User: How does a binder cover exposed hydrophobic side chains when acidic residues, which are costly to take out of water, lie right beside them? That is the problem at this site on a DUF1877 family protein from Actinokineospora.

Target sequence: MELSYFRAPGDAAVLRGLADLATFPDFDGVDAKWVGVDAALDRLVALASGVAEHVIEERQVWPATAEPDGPVSAGDPWMTGPFVSEWDVRTRDALAGVSDEDLPSVAAAWMRGEELDGPADAGVWQRWVAALVGVARAARDSGESLYCSIA

Starting minibinder: RRKRLNRWALVFLRLLKNEAEGQPEKNKKLIEEIESLMKAVKYMTLDELGKGVKRVGKKTVAYMIENGIDTTKVIESHKMVMAQVKSDIKAENN

Reply: Comparing mutations of the binder shows how it can balance the two. All structures and changes in binding described here are computed rather than measured. Each trial is built on and compared with the reference, the best design so far.

User: In binder helix 4, Ser77 hydrogen-bonds to the backbone of target Met1. Does changing serine 77 to threonine outperform the reference?

Reply: No, they are predicted to perform alike. Threonine keeps the bond and packs against Met1, but binder Trp8 and Val11 lose some packing, perhaps cancelling the gain. Serine stays.

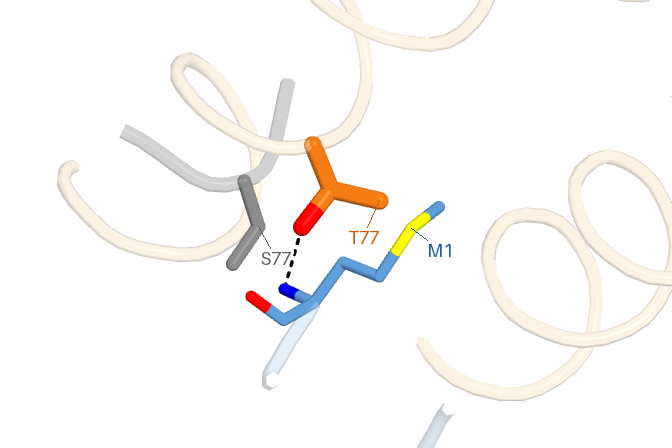
Serine 77 to threonine beside target Met1, with the old side chain gray, the new one orange and the target blue. Dashes in these pictures mark polar contacts in a single prediction; the text goes by what most predictions agree on, which may be fewer bonds.

User: The binder's N-terminal Arg1 forms a salt bridge with target Asp42, while Ser87 in helix 4 grazes target Val37 and Ala39. Evaluate arginine 1 to glutamine with serine 87 to valine.

Reply: The pair probably matches the reference and is not kept. Gln1 has no lasting partner, while Val87 rests against target Ala39 and Glu115. New packing may offset the lost charge pair.

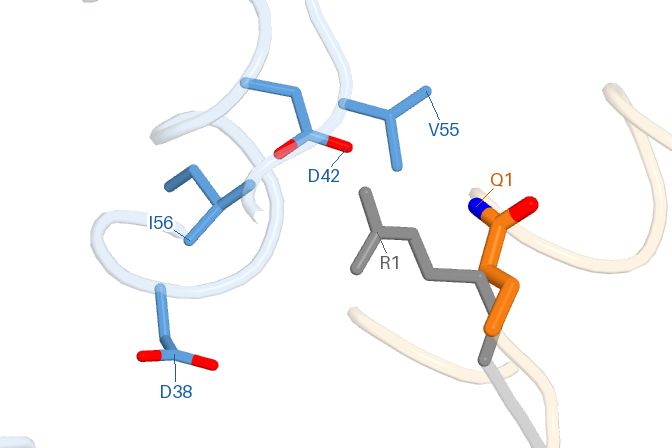
Arginine 1 to glutamine, with target Asp38, Asp42, Val55 and Ile56.

User: Met38 in binder helix 2 lies against target Met79. Does methionine 38 to leucine give the target a stronger partner?

Reply: No, an equivalent one is predicted, so methionine remains. Leucine reaches the same residue, suggesting that either hydrophobic side chain serves.

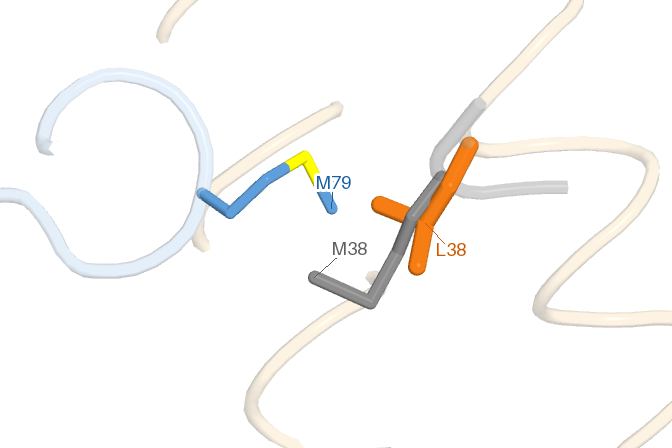
Methionine 38 to leucine beside target Met79.

User: Arg4 in binder helix 1 forms salt bridges with target Asp38 and Glu58. True or false: with arginine 4 to methionine, the binder no longer binds as well.

Reply: False; it is expected to bind just as well. Methionine still packs against Asp38, though both bridges go, as does the one from binder Arg7 to Glu58. These exposed-looking charge pairs may add little overall. The reference is unchanged.

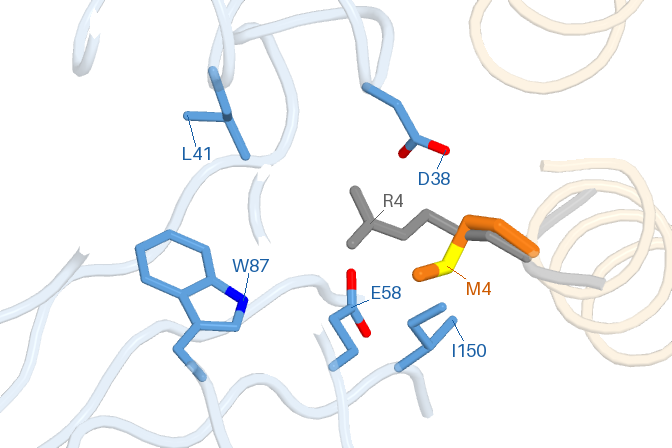
Arginine 4 to methionine, with target Asp38, Leu41 and Glu58.

User: Binder Ser77 bonds to the target's Met1 backbone. Gln84, also in helix 4, touches target Val37 and bonds to the Asp38 backbone. Summarise the consequence of serine 77 to phenylalanine with glutamine 84 to glycine.

Reply: Reduced binding is predicted, and both are dropped. No reliable bound arrangement emerges. Losing two hydrogen-bonding side chains could matter, as could glycine's tendency to loosen a helix.

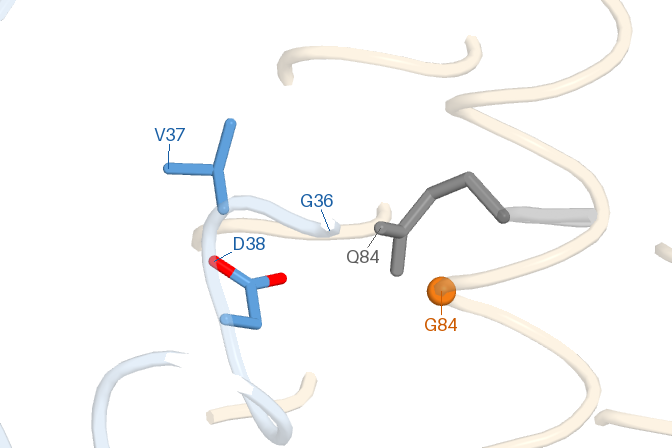
Glutamine 84 to glycine, with target Gly36, Val37 and Asp38.

User: Tyr43 in binder helix 2 hydrogen-bonds to the target's loop backbone at Asp69 and Gly70. Does tyrosine 43 to asparagine outperform the reference?

Reply: No, their computed binding is similar. Asparagine only brushes Asp69, so the tyrosine contacts appear dispensable, but the mutation is not adopted.

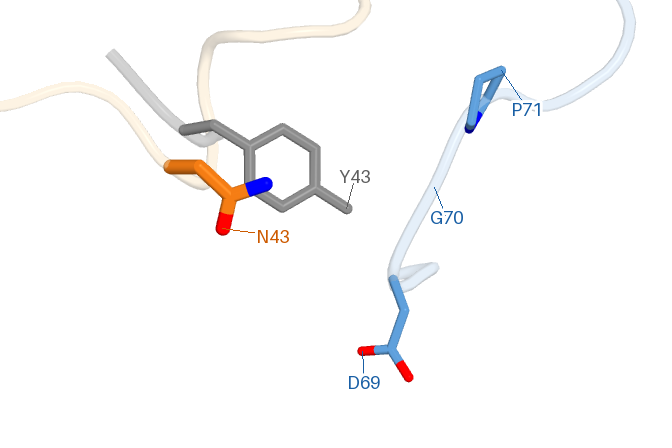
Tyrosine 43 to asparagine, with target Asp69, Gly70 and Pro71.

User: Binder Arg1 pairs with target Asp42, and Lys39 in helix 2 scarcely reaches target Val72 and Met79. Evaluate arginine 1 to serine with lysine 39 to glutamine.

Reply: This variant is predicted to outperform the reference by a wide margin, and replaces it. The Ser1 backbone hydrogen-bonds to target Asp38, while Gln39 packs against Val72 and bonds to its backbone. A neutral amide may suit that loop better than a charge, though neither mutation can be credited alone.

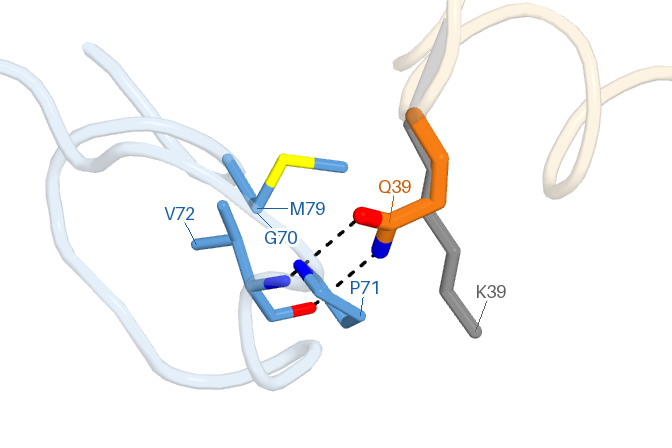
Lysine 39 to glutamine, with target Gly70, Pro71, Val72 and Met79.

User: In this reference, Arg14 of binder helix 1 only skims target Met79 and Thr80. Does arginine 14 to leucine make a stronger partner?

Reply: Yes, a stronger one is predicted, and the mutation carries forward. Leucine settles against Thr80, plausibly because a compact nonpolar group can cover this patch without burying a charge.

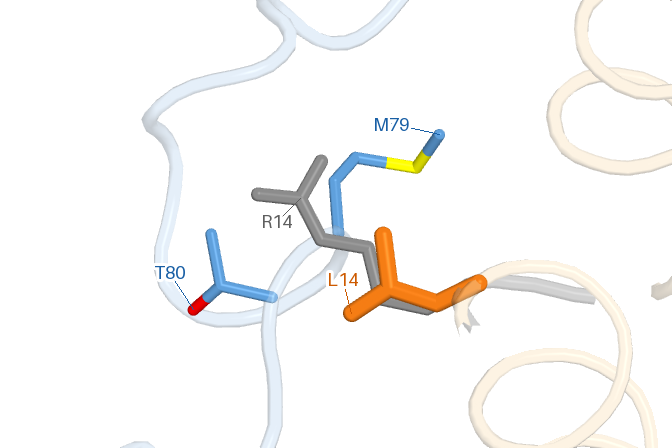
Arginine 14 to leucine, with target Met79 and Thr80.

User: Lys42 in binder helix 2 makes a salt bridge with target Glu67 and a hydrogen bond to the Pro68 backbone. True or false: lysine 42 to asparagine weakens binding.

Reply: True, modelled binding is far weaker, so lysine stays. Asparagine manages only a hydrogen bond to Glu67. It likely lacks the charge and reach to hold both points on the loop.

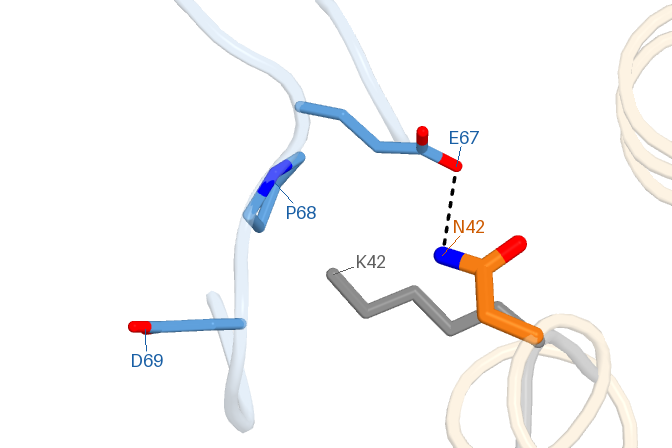
Lysine 42 to asparagine, with target Glu67, Pro68 and Asp69.

User: In binder helix 1, Trp8 contacts target Met1, Leu3, Gly36 and Ile150, and Val11 contacts target Met1, Phe83, Ile150 and Ala151. Summarise the effect of tryptophan 8 to histidine with valine 11 to tyrosine.

Reply: Sharply reduced binding is predicted, and neither is kept. The binder shifts: His8 touches Ile150 and bonds to target Asp38, while Tyr11 retains only Met1. Added polarity at position 8, added bulk at 11, or both may disrupt the hydrophobic fit.

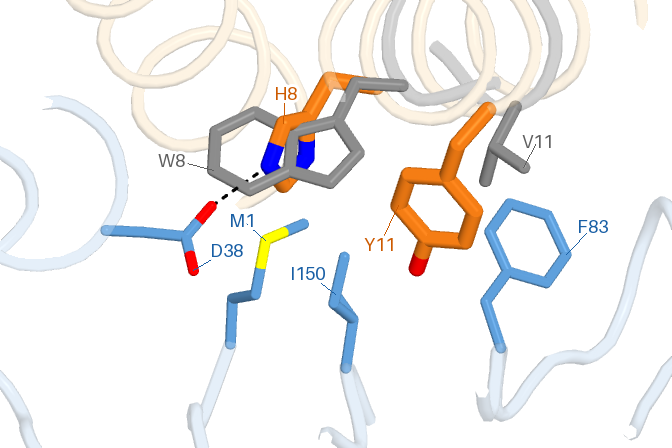
Tryptophan 8 to histidine and valine 11 to tyrosine, with the old binder laid onto the new pose near target Met1, Asp38, Phe83 and Ile150.

User: Leu10 in binder helix 1 sits against target Met79 and Phe83. Does leucine 10 to tryptophan outperform the reference?

Reply: No, it is predicted to underperform badly, so leucine remains. Tryptophan keeps Phe83 but trades Met79 for target Trp78, and binder Arg7 and Gln39 lose their hydrogen bonds to target Gln60 and Val72. Despite some new contacts, the large ring seems to unsettle its neighbours.

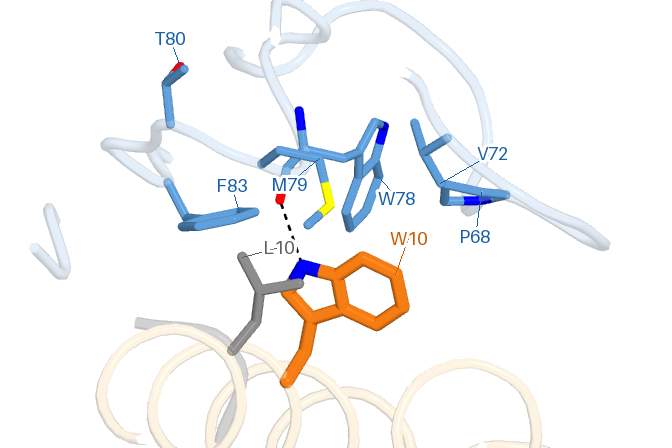
Leucine 10 to tryptophan, with target Val72, Trp78, Met79 and Phe83.

User: Binder Gln84 packs against target Asp38 and bonds to its backbone. Evaluate glutamine 84 to lysine.

Reply: It probably underperforms the reference and is set aside. Lysine finds no stable contact despite the nearby acid, suggesting that a well-placed amide matters more here than opposite charge.

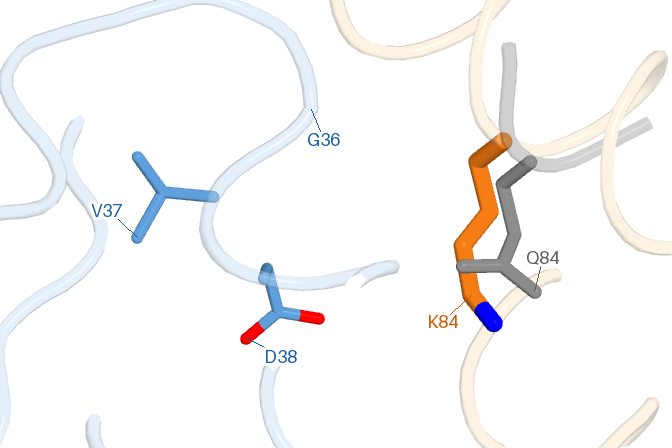
Glutamine 84 to lysine, with target Gly36, Val37 and Asp38.

User: Binder Leu10 and Val11 together cover target Met1, Met79, Phe83, Ile150 and Ala151. Does leucine 10 to isoleucine with valine 11 to tryptophan give a stronger partner?

Reply: No, a much weaker one is predicted, and both are discarded. The binder cannot be placed reliably, so contacts offer no explanation. Tryptophan may overfill valine's space, but isoleucine could also contribute.

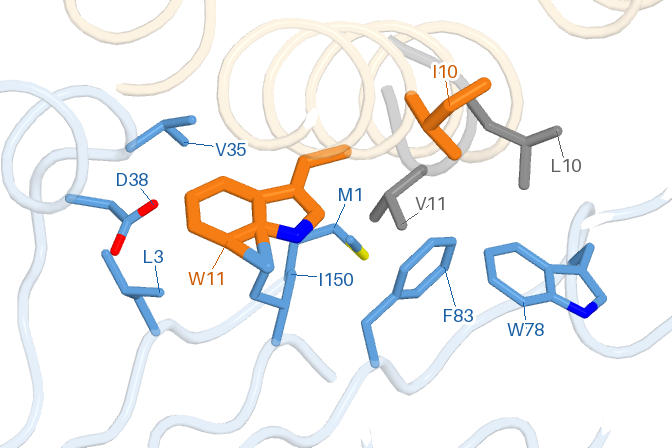
Leucine 10 to isoleucine and valine 11 to tryptophan, with target Met1, Trp78, Phe83 and Ile150.

User: Binder Trp8 lies against target Met1, Leu3, Gly36 and Ile150. True or false: with tryptophan 8 to methionine, the binder no longer binds as well.

Reply: False; predicted binding is far better, and this becomes the reference. Methionine keeps all those contacts except Gly36. Binder Arg4 gives up its Asp38 salt bridge and bonds to target Tyr5 and the Gly36 backbone, while binder Ser1 gains a bond to target Asp38. A slim, flexible chain may fill the hydrophobic patch while leaving room for these polar contacts.

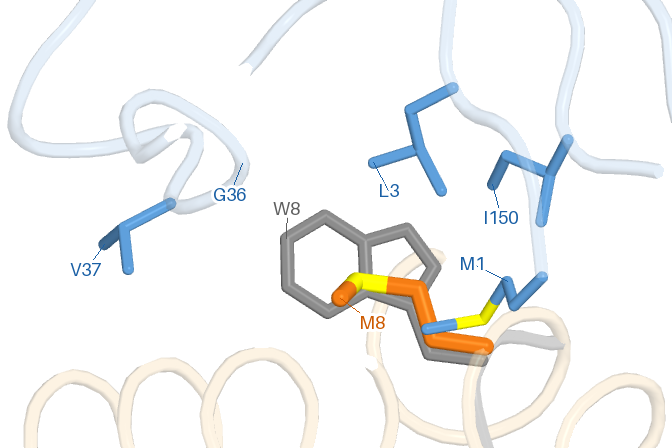
Tryptophan 8 to methionine, with target Met1, Leu3, Gly36 and Ile150.

User: Lys73 in binder helix 4 forms a salt bridge with target Glu2. Summarise the consequence of lysine 73 to asparagine.

Reply: Computed binding is essentially unaltered, so lysine is retained. Asparagine bonds to the target's Met1 backbone instead, which may compensate for the bridge.

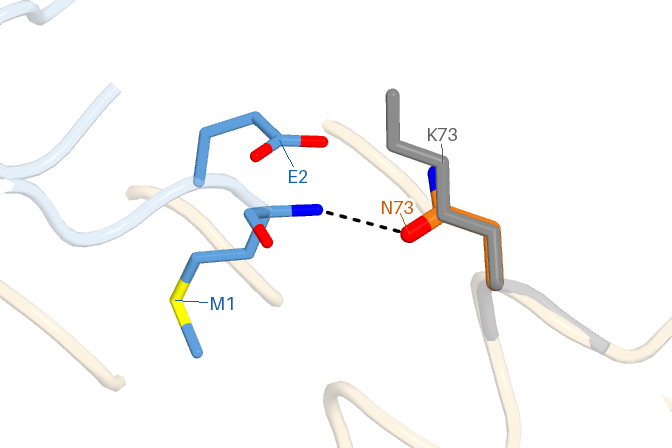
Lysine 73 to asparagine, with target Met1 and Glu2.

User: Binder Arg4 now engages target Tyr5, Gly36, Asp38 and Glu58, and binder Lys42 holds target Glu67 and Pro68. Does arginine 4 to tyrosine with lysine 42 to histidine outperform the reference?

Reply: No, it is predicted to fall far short and is not kept. There is no dependable structure to inspect. Losing Lys42 could suffice, given the asparagine result there, but tyrosine's share is unknown.

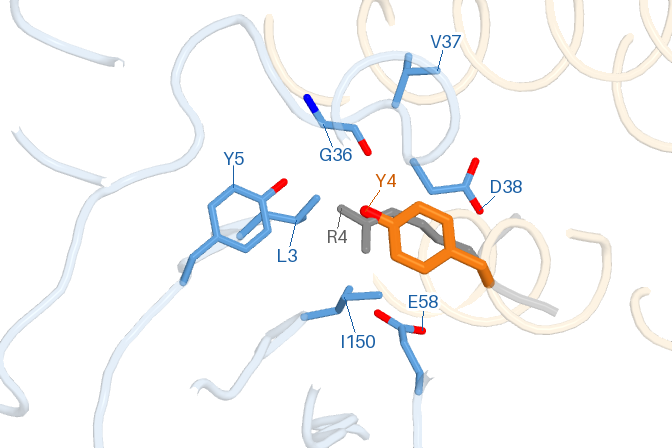
Arginine 4 to tyrosine, laid onto the earlier design's pose near target Tyr5, Gly36, Asp38 and Glu58.

User: Which design ranks highest, and what does this target want?

Reply: The best combines arginine 1 to serine, tryptophan 8 to methionine, arginine 14 to leucine and lysine 39 to glutamine. It is predicted to bind far better than the start.

Final sequence: SRKRLNRMALVFLLLLKNEAEGQPEKNKKLIEEIESLMQAVKYMTLDELGKGVKRVGKKTVAYMIENGIDTTKVIESHKMVMAQVKSDIKAENN

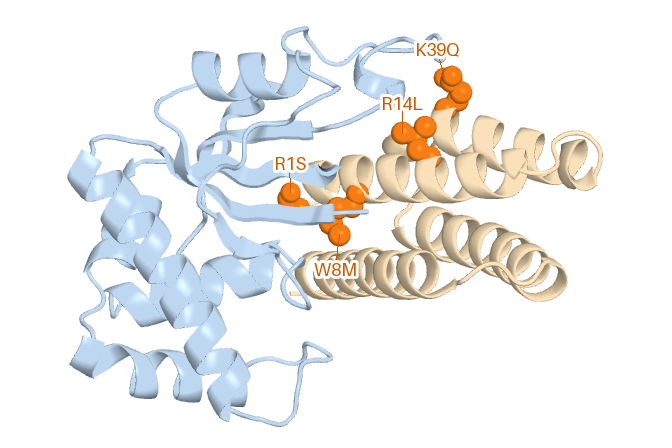
The final complex, with the target pale blue, the binder pale orange and side chains that differ from the start as orange spheres.

The predictions favor moderately sized hydrophobic side chains along binder helix 1: Met8, Leu10, Val11 and Leu14, covering target Met1, Leu3, Met79, Thr80, Phe83 and Ile150. Around them, they favor a long, positive Lys42 for target Glu67, an amide at 84 for the target's Asp38 backbone, and Ser1 with Gln39, assessed only together.

Binder positions 38, 43 and 73 tolerate the substitutions tried, as position 4 does methionine and 77 threonine. The predictions argue against tryptophan at 8 or 10, a short neutral residue at 42 and lysine at 84. Large aromatics at 11 also look unfavorable, though they appear only alongside other mutations.